The target is the iron-sulfur cluster assembly protein CyaY from Serratia proteamaculans.

Target sequence: MNDSEFHQLADQLMLNIEETLDDFDGDADIDYETNGGVMTLSFENGTKIVINRQEPLHQVWLATKTGGYHFNYRDGVWLCDRSDRAFYPLLSEAASAQAGEEVKFA

Starting nanobody, numbered sequentially along the chain: EVQLVESGGGLVQPGGSLRLSCAASGFRFRRRVAIHWVRRAPGKGEELVARFNLRDGSTYYADSVKGRFTISADISKNTAYLQMNSLRVEDTAVYYCARAKIRYRDGQYTYTIDHWGQGTLVTVSS

Predicted structure:
Amino acid sequence: MNDSEFHQLADQLMLNIEETLDDFDGDADIDYETNGGVMTLSFENGTKIVINRQEPLHQVWLATKTGGYHFNYRDGVWLCDRSDRAFYPLLSEAASAQAGEEVKFA
Amino acid sequence: EVQLVESGGGLVQPGGSLRLSCAASGFRFRRRVAIHWVRRAPGKGEELVARFNLRDGSTYYADSVKGRFTISADISKNTAYLQMNSLRVEDTAVYYCARAKIRYRDGQYTYTIDHWGQGTLVTVSS
């Protein structure tokens, strides 16, 4: 993967998250802010989720209330480098727990 | 079911005041929502009169109403208001409350209206 391919894939990941939250019809008040390569989700209980791009590593990093995860893009999927967990199911779990209702990203 | 119910319209003399209310149900006022007041006069198109951005509390007013109209929101009552002072004959219109989704990206807002109320008639006449 070259830098241009990473930038395109990471941009699409960030846009997908933003669009999912823009269309979210649940009761939870989930705010987000995207500045450069960093996106922060803010939940009513005061917790946050941070998604950021690690350009030198061609990785996306996810920080949740319960842990931090690093993802490589492989065969069409962002996979955690330690656990092989996929990005969107993991983000969905964390956001749902922190929102107190189902929030699904895919 | 998302609903927006406007009230407070009526007949008023020029120079008078009215307060419109927009009671929302089926969703909560929250940071990703903006409330719009839009008016339509007979034979004319829509005019955005005012917007309340629930994300940061900012407001917008059309030049035609600046200094005379004030939009506000009461989150605990899930209701938005439009205080209309110094009313003029040209303010005569059906006033609609509308909900918009907010997108905030790289310092800029985009608003997309996705639900409308039924409207309330305001007539300003001697």

All structures and mutation effects described here are computed predictions rather than measurements.

## Step 1

Briefly, what do Y104->R and Y109->S do to binding?

Prediction: They improve it slightly, giving a new running best. In CDR3, Y104 rests against E33 on a target strand. Arginine keeps that contact and adds a salt bridge to E33 and a backbone hydrogen bond with target T34, while the backbones of binder D106 and G107 gain bonds to target N35. Position 109 has no steady contact either way, so charge pairing at 104 is the likelier cause.

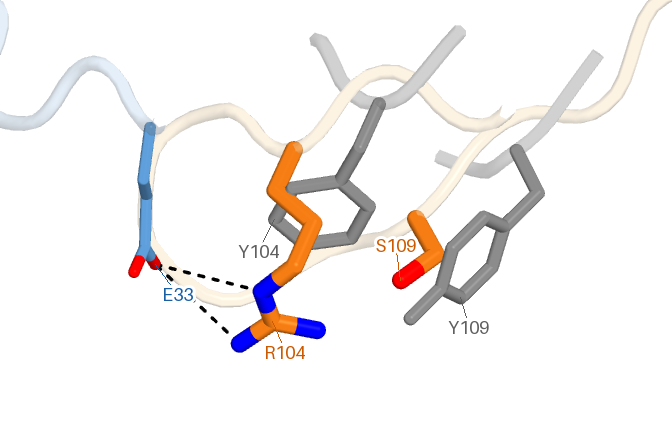
Y104->R and Y109->S with target E33, showing old side chains in gray, new ones in orange and the target in blue. Each close-up shows one of several predicted models, with close polar atoms joined by dashes; the text counts only contacts that most of the models share.

## Step 2

Can R31->Y with R104->Q be regarded as beneficial for engaging the target?

Prediction: No, the pair is probably detrimental and is not kept. In CDR1, Y31 still lies against target D29 and D31, and in CDR3, Q104 still contacts target E33 and T34. Neither is charged, however, so the salt bridges to D29 and E33 disappear. That loss may outweigh a new bridge from binder K101 to target D23.

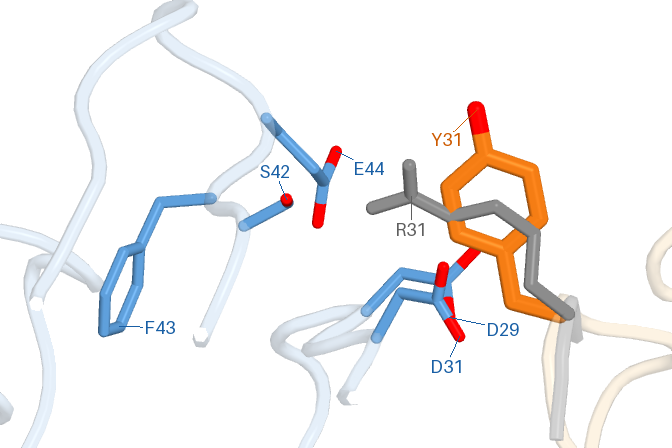
R31->Y with target D29, D31, S42, F43 and E44.

## Step 3

With R32->W and R105->I, is binding increased, decreased or unchanged?

Prediction: Greatly decreased, so the running best stands. Binder R32 hydrogen-bonds to the backbone of target L21 and I30 and leans on target Y32, while binder R105 pairs with E18 on the target helix. Both replacements are largely hydrophobic, which may suit this acidic surface poorly. The mutant cannot be placed reliably, so its contacts are unknown.

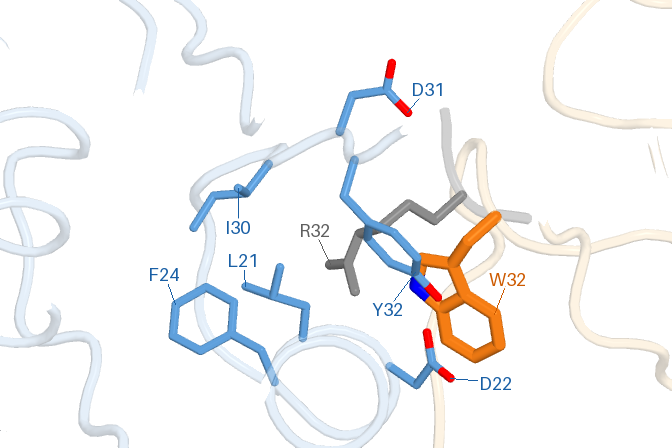
R32->W with target L21, D22, F24, I30, D31 and Y32.

## Step 4

Would R32->N with D106->N be a step backward for this binder?

Prediction: Yes, binding probably worsens, and the pair is dropped. The shorter N32 loses arginine's hydrogen bonds and only grazes target L21, D29 and I30. Its neighbor R31 loses the salt bridge to target D29. Binder N106 holds target T34 and G36 but releases N35. New contacts from binder R28 and K101 apparently fail to compensate.

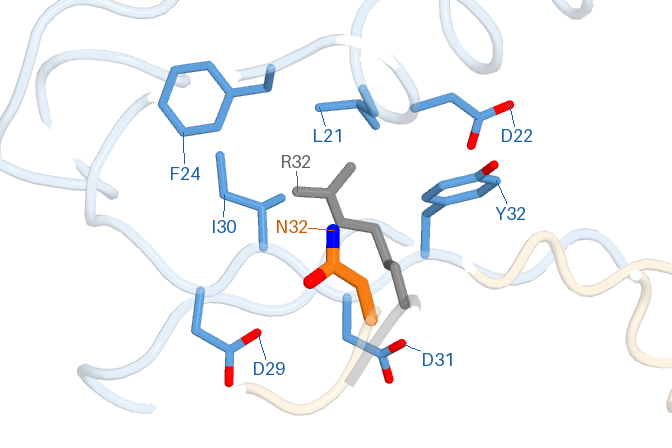
R32->N with target L21, D22, D29, I30 and nearby residues.

## Step 5

Do R32->N and R105->Y bring about stronger binding than that of the running best?

Prediction: No, binding weakens, and neither is kept. The mutations remove the arginine that bonds to the backbone of target L21 and I30 and the one that pairs with target E18. Tyrosine cannot form that salt bridge, a plausible cost, but there is no dependable bound structure to confirm it.

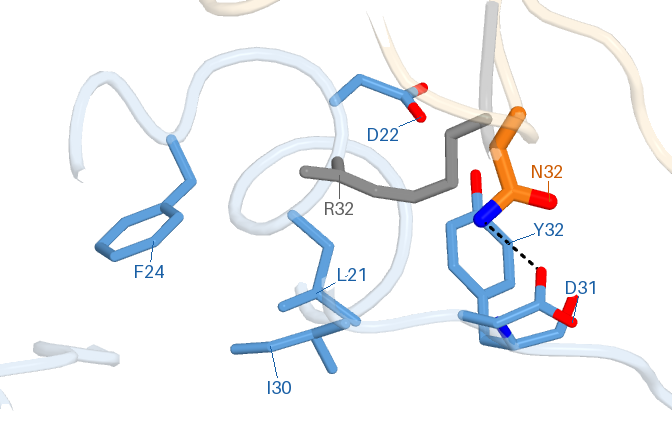
R32->N with target L21, D22, F24, I30, D31 and Y32.

## Step 6

Should I prioritize R30->K, V33->I and K101->F when choosing which binders to make?

Prediction: Yes, binding rises, and this becomes the running best. K30 keeps arginine's contacts with target G26, A28 and D29, and position 33 has no steady contact before or after. F101 gives up a salt bridge to target D22 but still lies against it, and binder R32 gains contact with D22. The fit along the helix may improve, though no single mutation can take the credit.

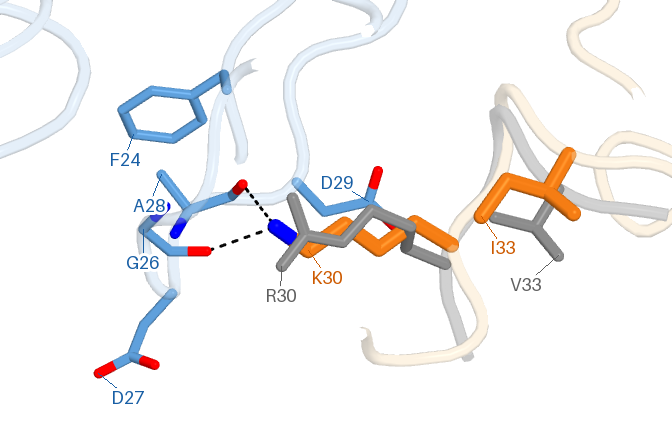
R30->K and V33->I with target F24 and G26 through D29.

## Step 7

Briefly, how do K30->Y, R32->Y and F101->S affect binding?

Prediction: They impair it severely and are discarded. Beforehand, binder K30 bonds to the backbone of target G26 and A28, binder R32 bonds to that of L21, D22 and F24, and binder F101 covers D22. The mutant has no trustworthy placement. Bulky rings may reach those backbone groups poorly, and serine offers little packing surface.

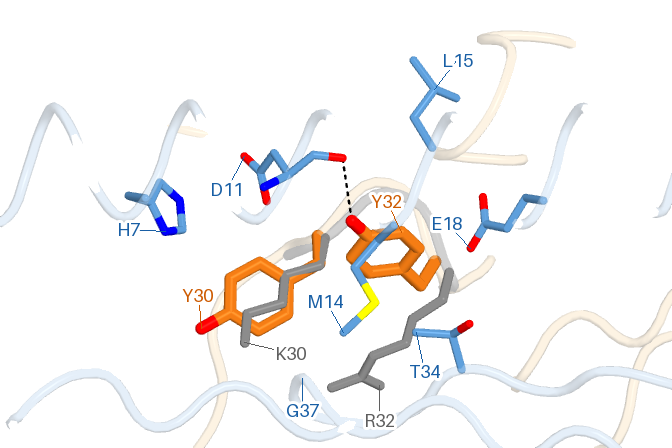
R32->Y and K30->Y, with the old binder overlaid on the new pose, near target H7, D11, M14, L15 and E18.

## Step 8

Can R32->N with R55->Y be considered beneficial for engaging the target?

Prediction: Yes, the pair is beneficial and joins the running best. N32 keeps only the hydrogen bond to the backbone of target D22. In CDR2, Y55 loses the salt bridges to target D31 and E33 and merely brushes D31. Binder K30 trades its contacts for a bond to the backbone of target F24. These changes, mostly losses, do not explain the gain. Comparison with steps 4 and 5 shows that the outcome with R32->N depends on what accompanies it.

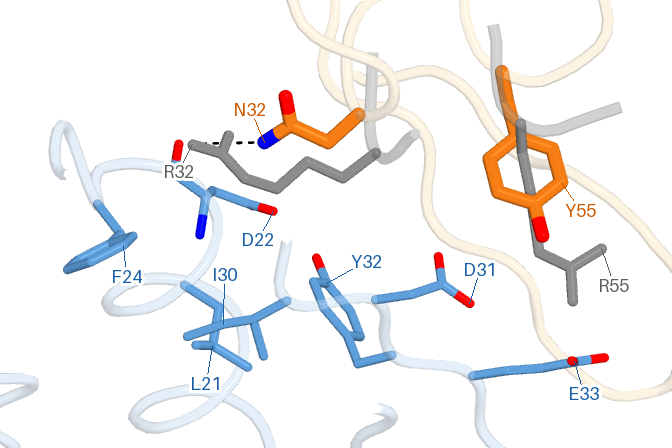
R32->N and R55->Y with target L21, D22, F24 and I30 through E33.

## Step 9

Would you classify binding after N32->K, R103->A and D106->Y as increased, decreased or unchanged?

Prediction: Sharply decreased, so none is retained. In the running best, N32 bonds to target D22, R103 forms salt bridges with target E18 and D22, and D106 bonds along target T34 to G36. Alanine cannot replace those bridges, but with three mutations and no reliable complex, the cause stays open.

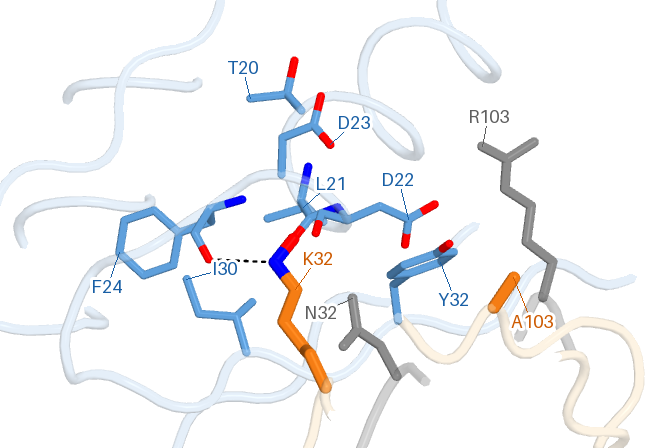
N32->K and R103->A with target T20 through F24, I30 and Y32.

## Step 10

Would F101->K with R105->Y set this binder back?

Prediction: Yes, binding worsens greatly, and the running best stays. The pair removes the ring against target D22 and the charge paired with target E18, and the new contacts cannot be determined. Earlier designs dock with K101, so losing R105 is a reasonable suspect, in line with steps 3 and 5.

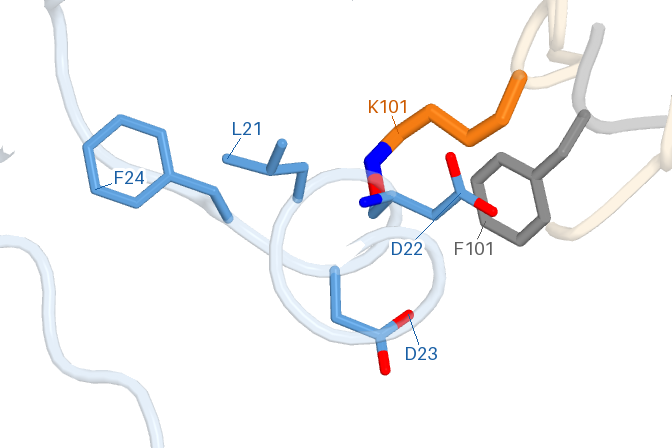
F101->K with target L21, D22, D23 and F24.

## Step 11

Do R28->K and D106->N give stronger binding than the running best?

Prediction: No, binding weakens, and both are set aside. K28 gains a salt bridge to target D27, where arginine has no steady contact. N106 keeps aspartate's bonds to target T34, N35 and G36, and binder N32 adds one to target D22. The contacts do not account for the decline, although D106->N also appears in step 4's probable loss.

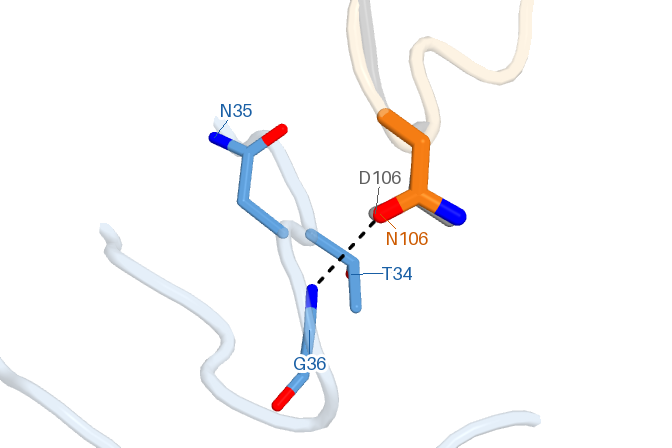
D106->N with target T34, N35 and G36.

## Step 12

Should I give priority to a binder carrying T112->Y and D114->S?

Prediction: Yes, binding rises, and both enter the running best. Neither CDR3 position touches the target steadily, before or after, so direct contacts offer no explanation. Removing a negative charge may ease repulsion from the acidic target, or the pair may influence the loop's shape.

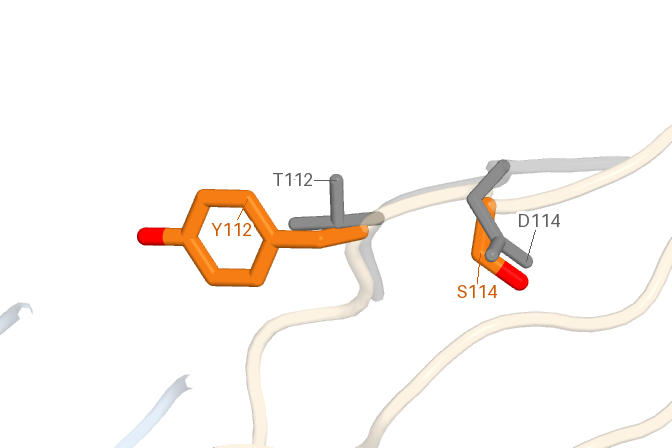
T112->Y and D114->S, with no target residue near enough to draw.

## Step 13

In short, what do N32->G and F101->W do to binding?

Prediction: They impair it and are not carried forward. Glycine loses the hydrogen bond from binder N32 to the backbone of target D22. W101 rests on D22 as phenylalanine does, but binder R103 loses its salt bridge to target E18. These losses at the helix may outweigh new bonds between binder R28 and target D27.

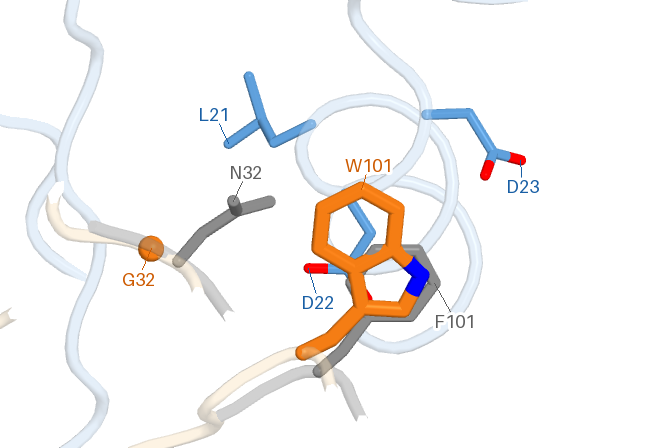
F101->W and N32->G with target L21, D22 and D23.

## Step 14

Can R31->N, F101->K and R105->N together be regarded as beneficial?

Prediction: No, they are highly detrimental, leaving the running best unchanged. Binder R31 and R105 form salt bridges with target D29 and E18, respectively, and binder F101 sits on target D22. Short, neutral asparagines can supply neither bridge, which may be why no convincing bound arrangement emerges.

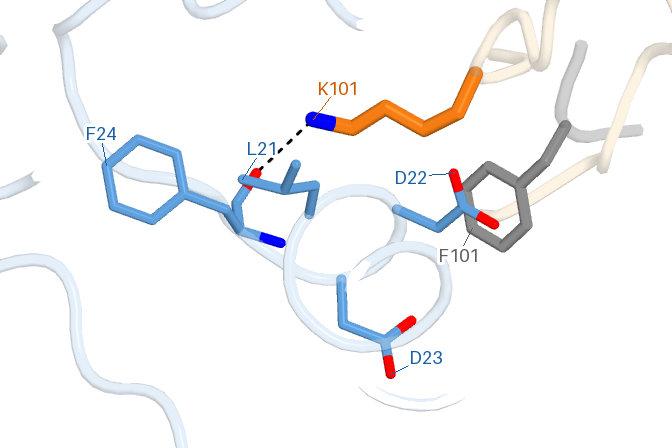
F101->K beside target L21 through F24.

## Step 15

Do F101->Y and S109->Y leave binding increased, decreased or unchanged?

Prediction: Essentially unchanged, so the running best is retained. Y101 preserves the ring contact with target D22 and adds a hydrogen bond to target D23, while position 109 still lacks a steady partner. Tyrosine appears tolerated at 101, but the extra bond brings no evident gain in this pair.

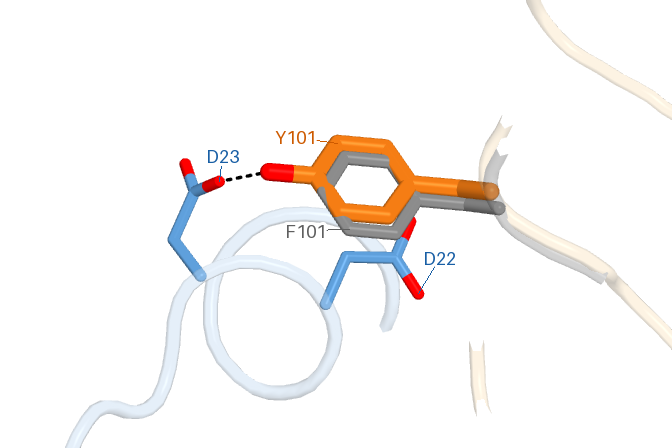
F101->Y with target D22 and D23.

## Step 16

Would R31->N with R104->D be a step backward?

Prediction: Yes, binding worsens drastically, and the pair is rejected. Binder R31 pairs with target D29, while binder R104 bridges target D31 and E33 and bonds to the strand's backbone. The mutant's position is too uncertain to assign contacts, but asparagine removes one attraction, and aspartate probably turns the other into repulsion.

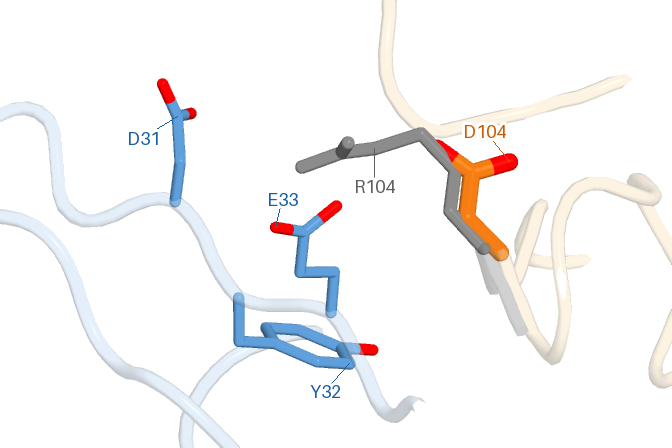
R104->D with target D31, Y32 and E33.

## What this target wants

The best design overall carries R30->K, R32->N, V33->I, R55->Y, K101->F, Y104->R, Y109->S, T112->Y and D114->S. It is predicted to bind far better than the start, with moderate confidence in its modelled interface.

Final sequence: EVQLVESGGGLVQPGGSLRLSCAASGFRFKRNIAIHWVRRAPGKGEELVARFNLYDGSTYYADSVKGRFTISADISKNTAYLQMNSLRVEDTAVYYCARAFIRRRDGQSTYYISHWGQGTLVTVSS

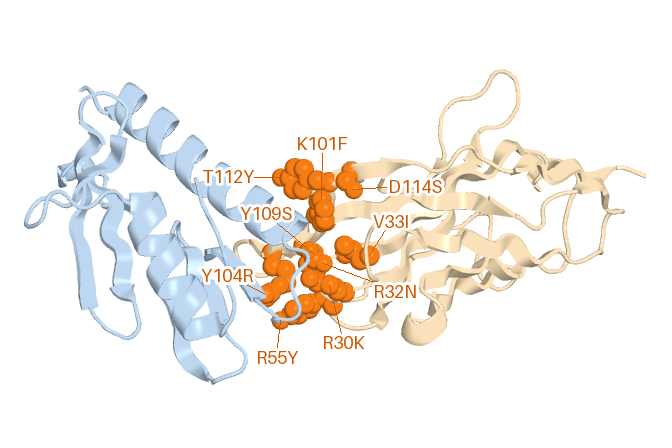
The final complex, with the target in pale blue, the binder in pale orange and side chains that differ from the start as orange spheres.

The predictions favor long, positive side chains facing the target's acidic groups: binder R31 at target D29, R103 at target E18 and D22, R104 at target D31 and E33, and R105 at target E18. They also favor hydrogen bonds to the target's backbone, from binder K30 to F24, from binder N32 to D22, and from binder D106 to T34 and G36. At binder position 101, phenylalanine or tyrosine appears to suit packing against target D22.

The predictions argue against neutralizing or reversing those arginines and, more tentatively, against replacing binder D106 or combining glycine at 32 with tryptophan at 101. Positive charge is not needed everywhere, since binder positions 32, 55 and 101 all lose it in favorable steps. Because every step combines mutations, each single-position preference remains an inference.